Sequence variants of a minibinder against a Rhodocyclales response regulator transcription factor

Target sequence: MRVLLAAPEEAQAGPMASVLQGSADIELAGWTDSESRAMQLFFLLDPDVTVLDWRVSVSEPARLVGLLKRVAPYARIVCVVPAPDSMPARAARALGADEVVTCEALPELLHAWAAARGHTP

Starting binder sequence: HISEEEVRRLLRKVLRKKGLKRVSKRFYDQTLEIGGEFFDRASYDDEMDEEDKENLMSNIVDFLYKHRGNR

Predicted complex (target, then binder):
């Protein structure tokens, strides 16, 4: 499962490092802390999962979700938000994110999706 | 930020370089619309030079052409 991470550096060093140590089936295909770079990497890498942290978006964090889902409805888009009831979470759901999670919940989600790809009958 | 005319210029240049001059009108119009939206969004972060613009458009065209049957 190839993952593109669009998040601040501490998100790569902490939660994502934990995910990668725990699973050989999850590959960090790319990382950036820039929304414009994340768009370039998305088209270049064609990832299975794209993780968008609310801190990466400049002005309209959930608008990128809508654009990505329009061009790739089969792609999995995960938004990382500060809290389940936050404005970023509401916006991300409204624009069609496949999952909206906190930083703490991200590892469990990615592990579950990686397991489902290999073991779902 | 980036004008509609510049997006059209980049798209035509990229299609010519890829040998895709005879794509369908629907594909061309869709790619122009999507390209315009992504270029407008991308300009908020950083100023792009000509190479950056061509690379982004090239990647968008390659992506949309690869997935053109998924609609």
């Amino acid at each position: 499962m190839r993952v593109l991470l669009a998040a601040p550096e501490e998100a790569q060093a902490g939660p994502m490092a934990s995910v990668l140590q725990g699973s050989a089936d999850i590959e960090l295909a790319g990382w950036t802390d820039s929304e414009s770079r994340a768009m370039q990497l998305f088209f270049l890498l064609d990832p299975d999962v794209t993780v968008l942290d609310w801190r990466v978006s400049v002005s309209e964090p959930a608008r990128l979700v809508g654009l990505l889902k329009r061009v790739a409805p089969y792609a999995r888009i995960v938004c990382v938000v500060p809290a389940p009831d936050s404005m970023p979470a509401r916006a991300a759901r409204a624009l069609g994110a496949d999952e909206v999670v906190t930083c703490e919940a991200l590892p469990e989600l990615l592990h579950a999706w990686a397991a489902a790809r290999g073991h779902t009958p | 930020h980036i004008s509609e005319e510049e997006v059209r210029r980049l798209l035509r240049k990229v299609l010519r370089k890829k040998g895709l001059k005879r794509v369908s009108k629907r594909f061309y119009d869709q790619t122009l619309e999507i390209g315009g939206e992504f270029f407008d969004r991308a300009s908020y972060d950083d100023e792009m030079d000509e190479e950056d613009k061509e690379n982004l458009m090239s990647n968008i065209v390659d992506f949309l052409y690869k997935h053109r049957g998924n609609r």

The site on the response regulator was mostly helical. Target Met39, Phe42, Phe43, Leu67, Leu68 and Val71 formed a hydrophobic surface, accompanied by the polar Glu35, Ser36, Asp46, Arg63 and Arg70. The 71-residue binder met it with its second and third helices. Nothing was measured in a laboratory; all structures and outcomes were computed. Each mutant was compared with the parent sequence, meaning the best design up to that point, and only improvements were carried forward. Residues below belong to the binder unless assigned to the target.

Asp40Glu with Lys66Arg was predicted to bind about as well as the starting sequence. In helix 2, position 40 lost a marginal contact with target Arg63. In helix 3, arginine kept lysine's positive charge and its salt bridge to target Asp46.

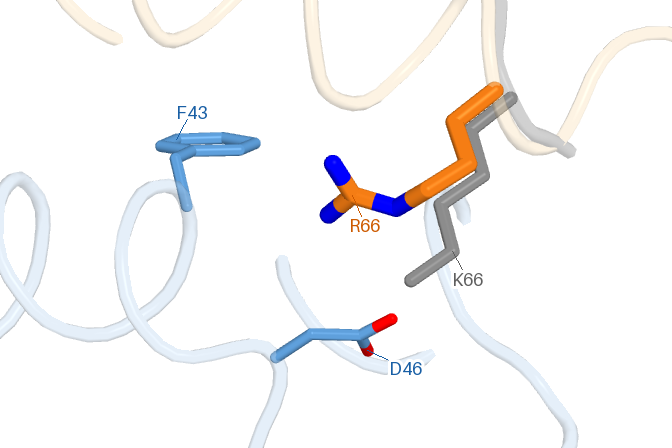
Lys66Arg beside target Phe43 and Asp46, with the old side chain gray, the new one orange and target residues blue. The close-ups each come from a single predicted structure, whose polar contacts are dashed; only those that persist from model to model count as bonds in the text.

Tyr44Glu with Asp45Ser, both in helix 2, was predicted to bind better and became the parent sequence. Either residue at 44 only grazed the target loop around Ser59. Asp45 had hydrogen-bonded to target Ser34, Ser36 and nearby backbone, whereas Ser45 bonded to target Glu35, and binder Asp46 settled against target Ser36. Removing a negative charge near target Glu35 may have helped, although neither change was tested alone.

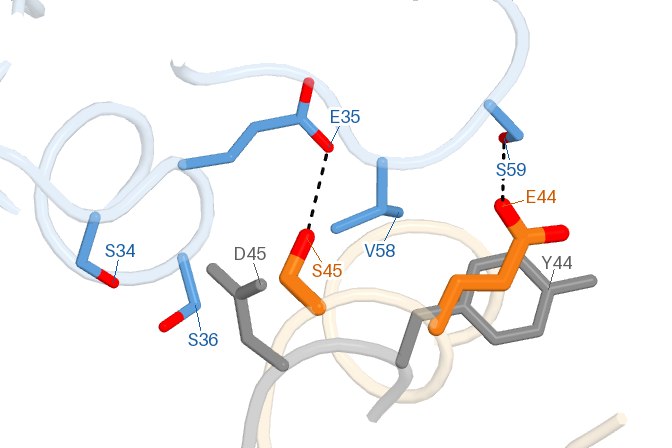
Asp45Ser and Tyr44Glu with target Ser34, Glu35, Ser36, Val58 and Ser59.

The Phe38Tyr, Arg41Trp mutant was expected to be a weaker binder. In helix 2, Phe38 had lain against target Met39, Phe43, Leu67, Leu68 and Val71; tyrosine kept only Met39 and Phe43, perhaps because its hydroxyl suited this nonpolar patch poorly. Trp41 packed broadly but lost arginine's salt bridge to target Glu35, so either change could have been responsible.

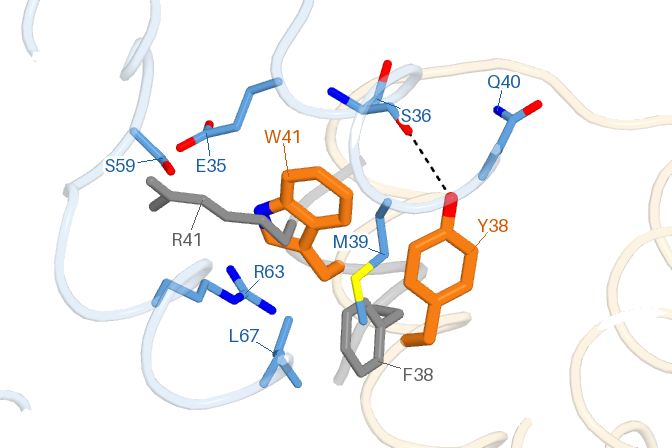
Arg41Trp and Phe38Tyr with target Glu35, Ser36, Met39, Arg63 and Leu67.

Gln30Arg and Arg71Gln together gave better predicted binding, and both were kept. In helix 2, Arg30 brushed target Arg70 and Val71, where glutamine had made no lasting contact. At the C terminus, Gln71 gave up arginine's packing and backbone hydrogen bond with target Val71. These contacts did not explain the gain.

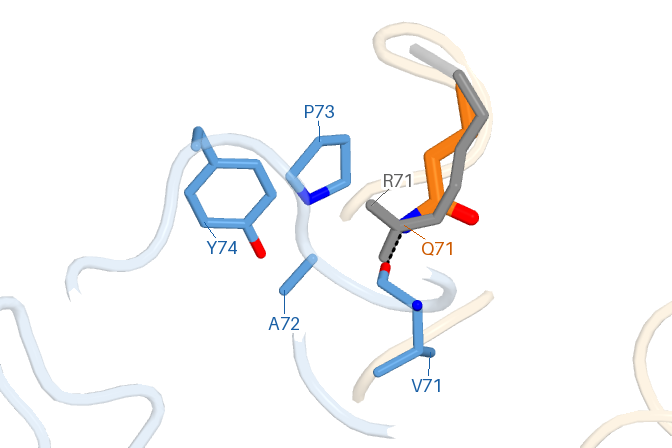
Arg71Gln with target Val71, Ala72, Pro73 and Tyr74.

Arg41Ala with Ser45Ala was predicted to bind worse. Ala41 still touched target Met39, but methyl groups could replace neither the salt bridge from Arg41 nor the hydrogen bond from Ser45 to target Glu35. Losing both partners of that carboxylate was a plausible cause.

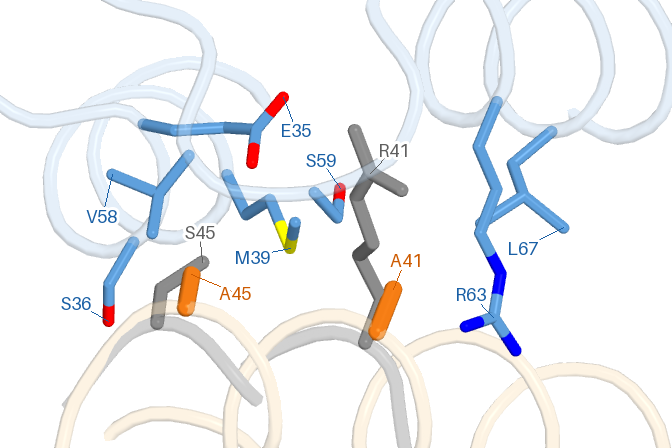
Arg41Ala and Ser45Ala with target Glu35, Ser36, Met39 and Arg63.

Asn59Gln, in helix 3, was expected to make a weaker binder. Asparagine had rested on target Phe43 and Leu44, whereas glutamine only skimmed them and target Gln40. Since the amide was conserved, the extra methylene probably spoiled the fit.

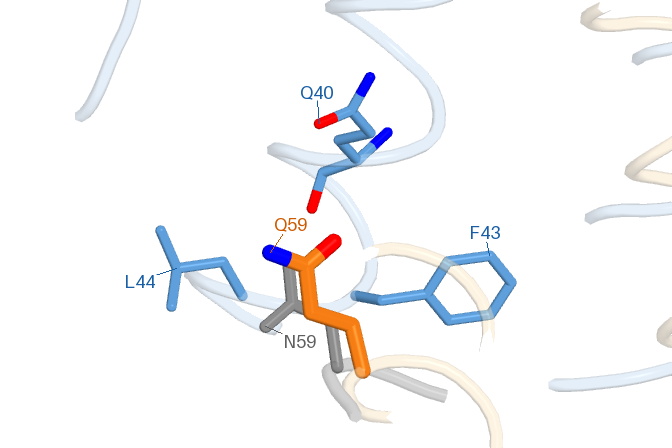
Asn59Gln with target Gln40, Phe43 and Leu44.

Ile34Val, in helix 2, was predicted to bind better and was retained. The smaller branched side chain still packed against target Val71. Elsewhere, binder Asp46 gained a hydrogen bond to target Ser34 and Phe63 lost contact with target Val71, suggesting a small shift in how the binder sat.

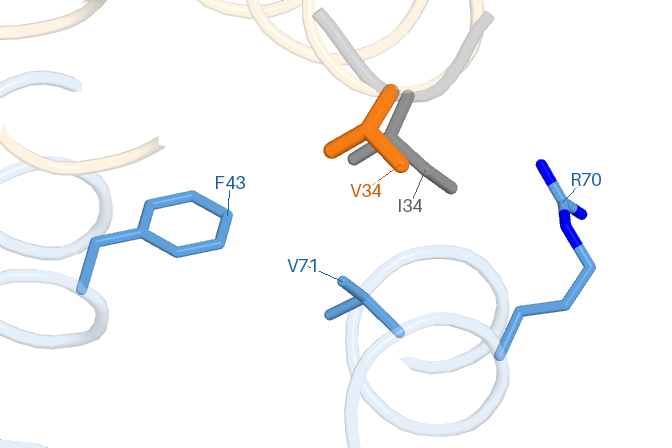
Ile34Val with target Phe43, Arg70 and Val71.

For Phe38Ile with Asp52Glu, predicted binding was worse. Isoleucine remained hydrophobic but no longer reached target Leu68 or Val71, and hydrogen bonds from binder Ser45 and Asp46 disappeared. Position 52, in helix 3, lost only a glancing contact with target Gln40, making the missing ring the likelier, though unproven, cause.

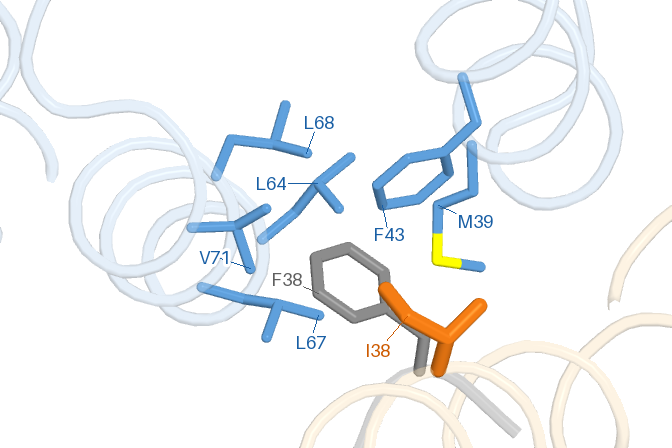
Phe38Ile with target Met39, Phe43, Leu67, Leu68 and Val71.

Glu37Asp with Arg41Ala was expected to be a stronger binder and became the parent sequence. In helix 2, Asp37 kept the salt bridge to target Arg70 while withdrawing from target Leu67. Ala41 gave up the bridge to target Glu35, but removed a positive charge near target Arg63, which now hydrogen-bonded to its backbone. Relief of repulsion may have contributed. Unlike the earlier mutant containing Ala41, this one also retained Ser45 as a partner for target Glu35.

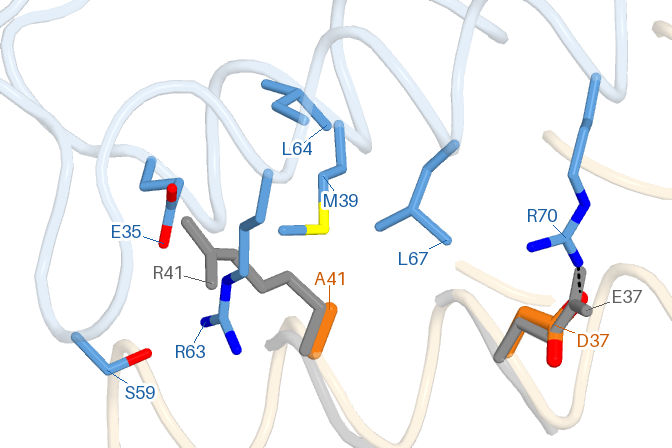
Arg41Ala and Glu37Asp with target Glu35, Met39, Arg63, Leu67 and Arg70.

Asp37Asn left predicted binding essentially unchanged. The neutral amide lost the salt bridge and lay only loosely against target Leu67 and Arg70, implying that this charge pair contributed little.

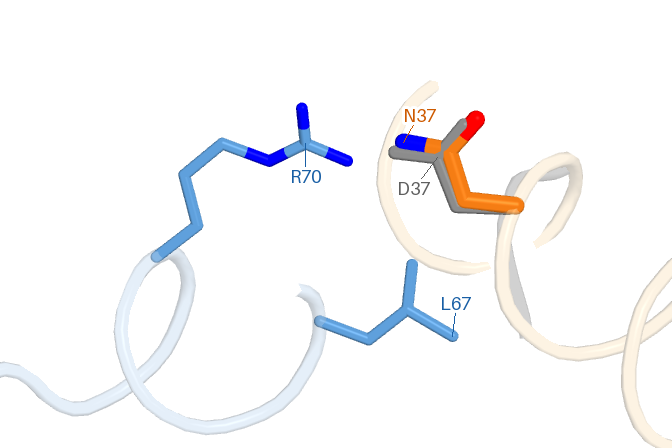
Asp37Asn with target Leu67 and Arg70.

Glu44Leu with Asn59Leu was predicted to bind far worse. Glu44 by now formed a salt bridge with target Arg63, which leucine reduced to simple packing. Leu59 touched target Gln40 and Leu44 but lost asparagine's contact with target Phe43 and its hydrogen bond to the target Gln40 backbone. Both changes removed polar interactions, and their costs could not be separated.

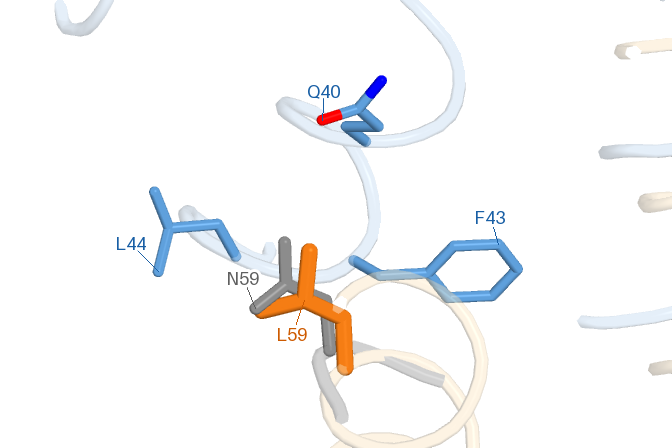
Asn59Leu with target Gln40, Phe43 and Leu44.

Ser45Gln alone was expected to give a much weaker binder. Serine had hydrogen-bonded to both target Glu35 and Arg63. Glutamine kept the former bond and spread over target Ser36 and Val58, but target Arg63 lost its bonds to position 45 and the Ala41 backbone. The added bulk apparently disrupted a compact polar network.

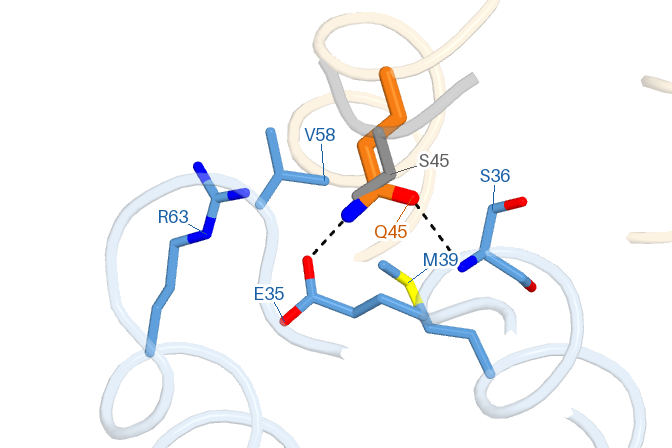
Ser45Gln with target Glu35, Ser36, Val58 and Arg63.

With Ser45Ile, the design was predicted to bind worse. Isoleucine leaned on target Glu35 and Val58 without replacing serine's hydrogen bonds, and the Ala41 backbone again lost target Arg63. This too pointed to a preference for a small polar residue.

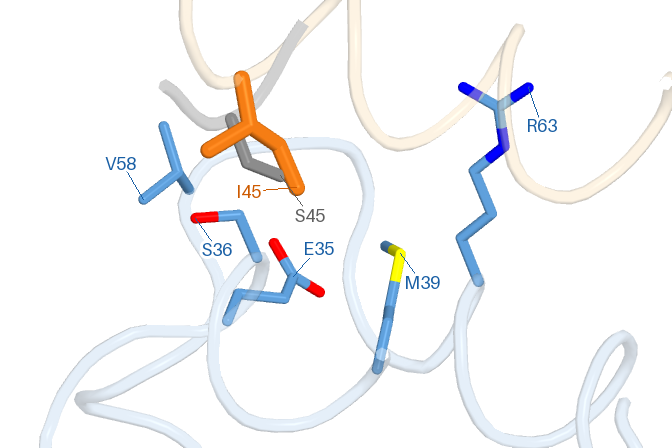
Ser45Ile with target Glu35, Ser36, Val58 and Arg63.

Phe63Tyr, in helix 3, made little difference to predicted binding. The ring stayed on target Phe42, Phe43 and Asp46, although it left target Ala72 and His67 parted from target Tyr74. The preserved aromatic packing seemed sufficient.

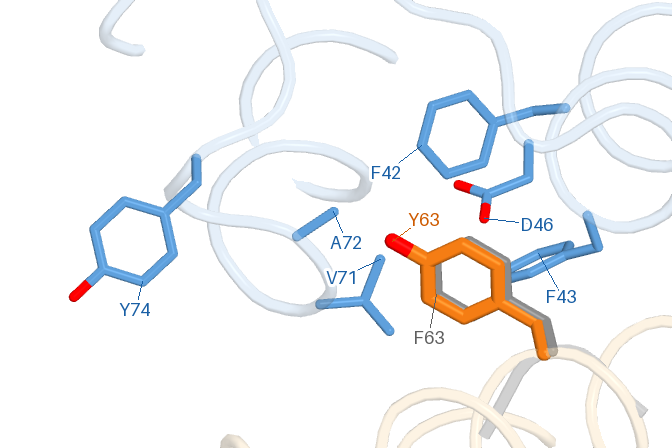
Phe63Tyr with target Phe42, Phe43, Asp46, Ala72 and Tyr74.

The Asp37Met, Phe63Leu mutant was expected to be a far weaker binder. It could not be placed reliably on the target, so its contacts were unknown. Because the salt bridge from Asp37 had appeared dispensable, losing the aromatic ring against target Phe42 and Phe43 was the more probable cause, though methionine could not be excluded.

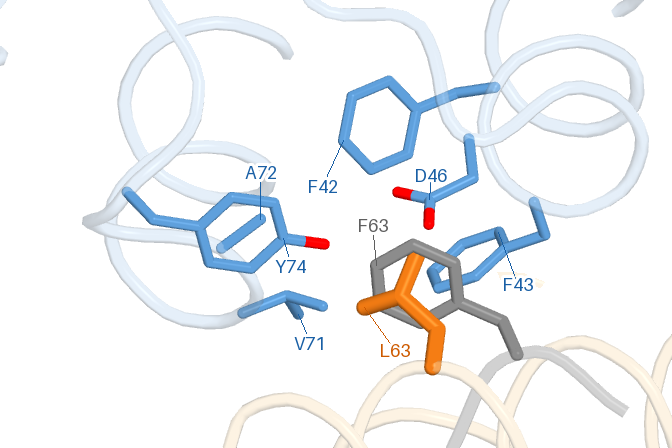
Phe63Leu with target Phe42, Phe43, Asp46 and Ala72.

Glu44Arg was predicted to bind much like the parent sequence. It turned the salt bridge with target Arg63 into a meeting of like charges, and Ser45 lost its bond to target Glu35. However, Asp40 now paired with target Arg63, possibly compensating.

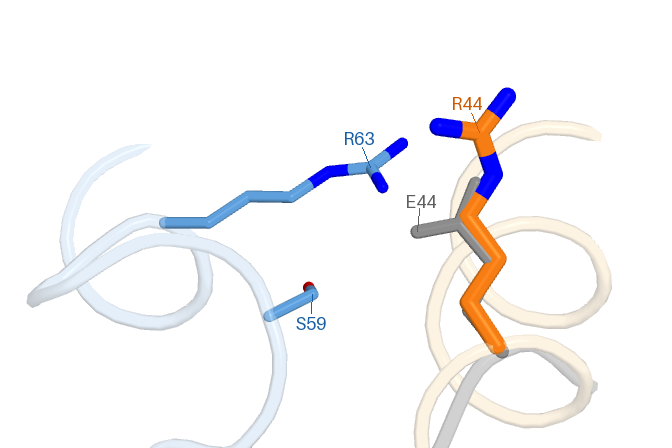
Glu44Arg with target Ser59 and Arg63.

Phe39Ile, in helix 2, was expected to yield a stronger binder and was carried forward. Neither side chain contacted the target consistently, so the interface offered no explanation; an effect on the binder's own packing was possible.

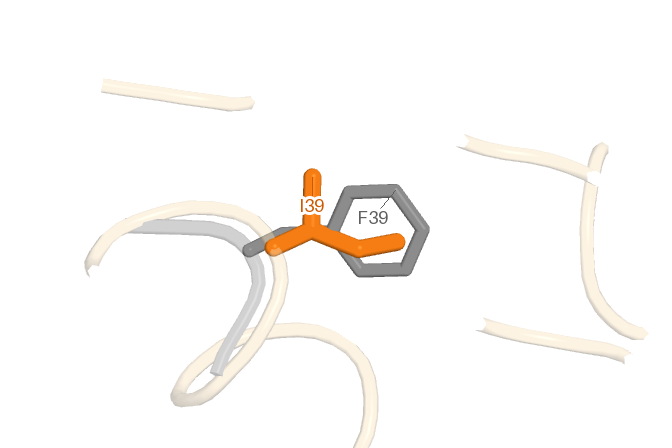
Phe39Ile, with no target residue near enough to be drawn.

Arg30Thr with Glu44Trp was predicted to bind far worse. Threonine lost light contacts with target Arg70 and Val71, while tryptophan merely grazed target Ser59 and Arg63. Target Arg63 gained a bridge to Asp40 but lost its polar links to Glu44, Ser45 and the Ala41 backbone. That disruption may have mattered most, although neither change was isolated.

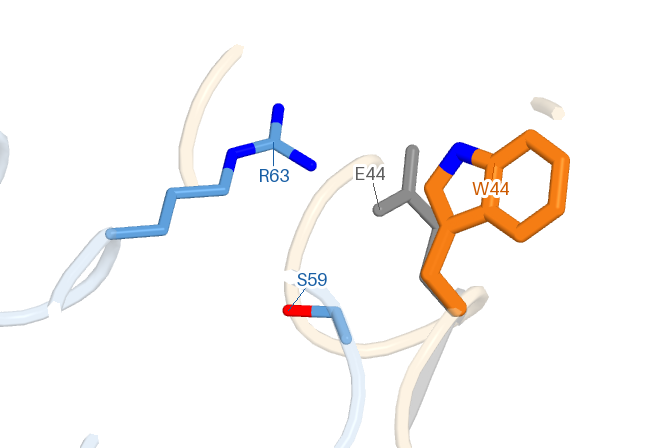
Glu44Trp with target Ser59 and Arg63.

Asp37Leu with Asp46Glu was expected to bind comparably to the parent sequence and was not kept. Leu37 exchanged the salt bridge to target Arg70 for packing against target Leu67, and Glu33 took over that bridge. In the binder's loop, Glu46 hydrogen-bonded to target Ser34 and rested on target Ser36, which aspartate had scarcely reached.

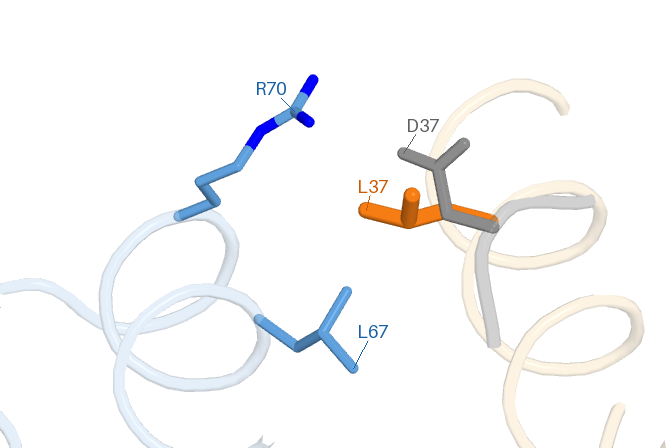
Asp37Leu with target Leu67 and Arg70.

The best design combined Gln30Arg, Ile34Val, Glu37Asp, Phe39Ile, Arg41Ala, Tyr44Glu, Asp45Ser and Arg71Gln. It was predicted to bind far better than the start, with a confidently modelled interface.

Final binder sequence: HISEEEVRRLLRKVLRKKGLKRVSKRFYDRTLEVGGDFIDAASESDEMDEEDKENLMSNIVDFLYKHRGNQ

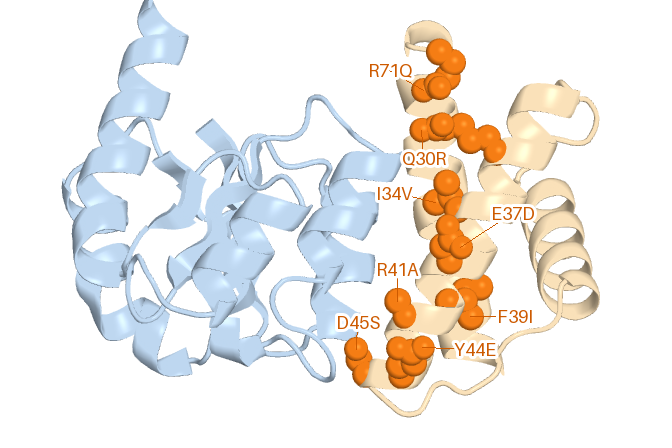
The final complex, with the target pale blue, the binder pale orange and side chains differing from the start as orange spheres.

Overall, the predictions favored aromatic rings on the target's hydrophobic surface: phenylalanine at 38 and phenylalanine or tyrosine at 63. These were supported by valine at 34 against target Val71, and by Asn59 and Ile60 against target Phe43. Around target Glu35 and Arg63, they favored a small hydrogen-bonding serine at 45, alanine at 41 in the company of Ser45 and Asp37, and a charged residue at 44. Lysine or arginine at 66 suited target Asp46, while position 37 tolerated several chemistries. The predictions disfavored bulk at 45 and lengthening at 59. On the less certain evidence of paired changes, they also disfavored tyrosine or isoleucine at 38, leucine at 59 or 63, and leucine or tryptophan at 44.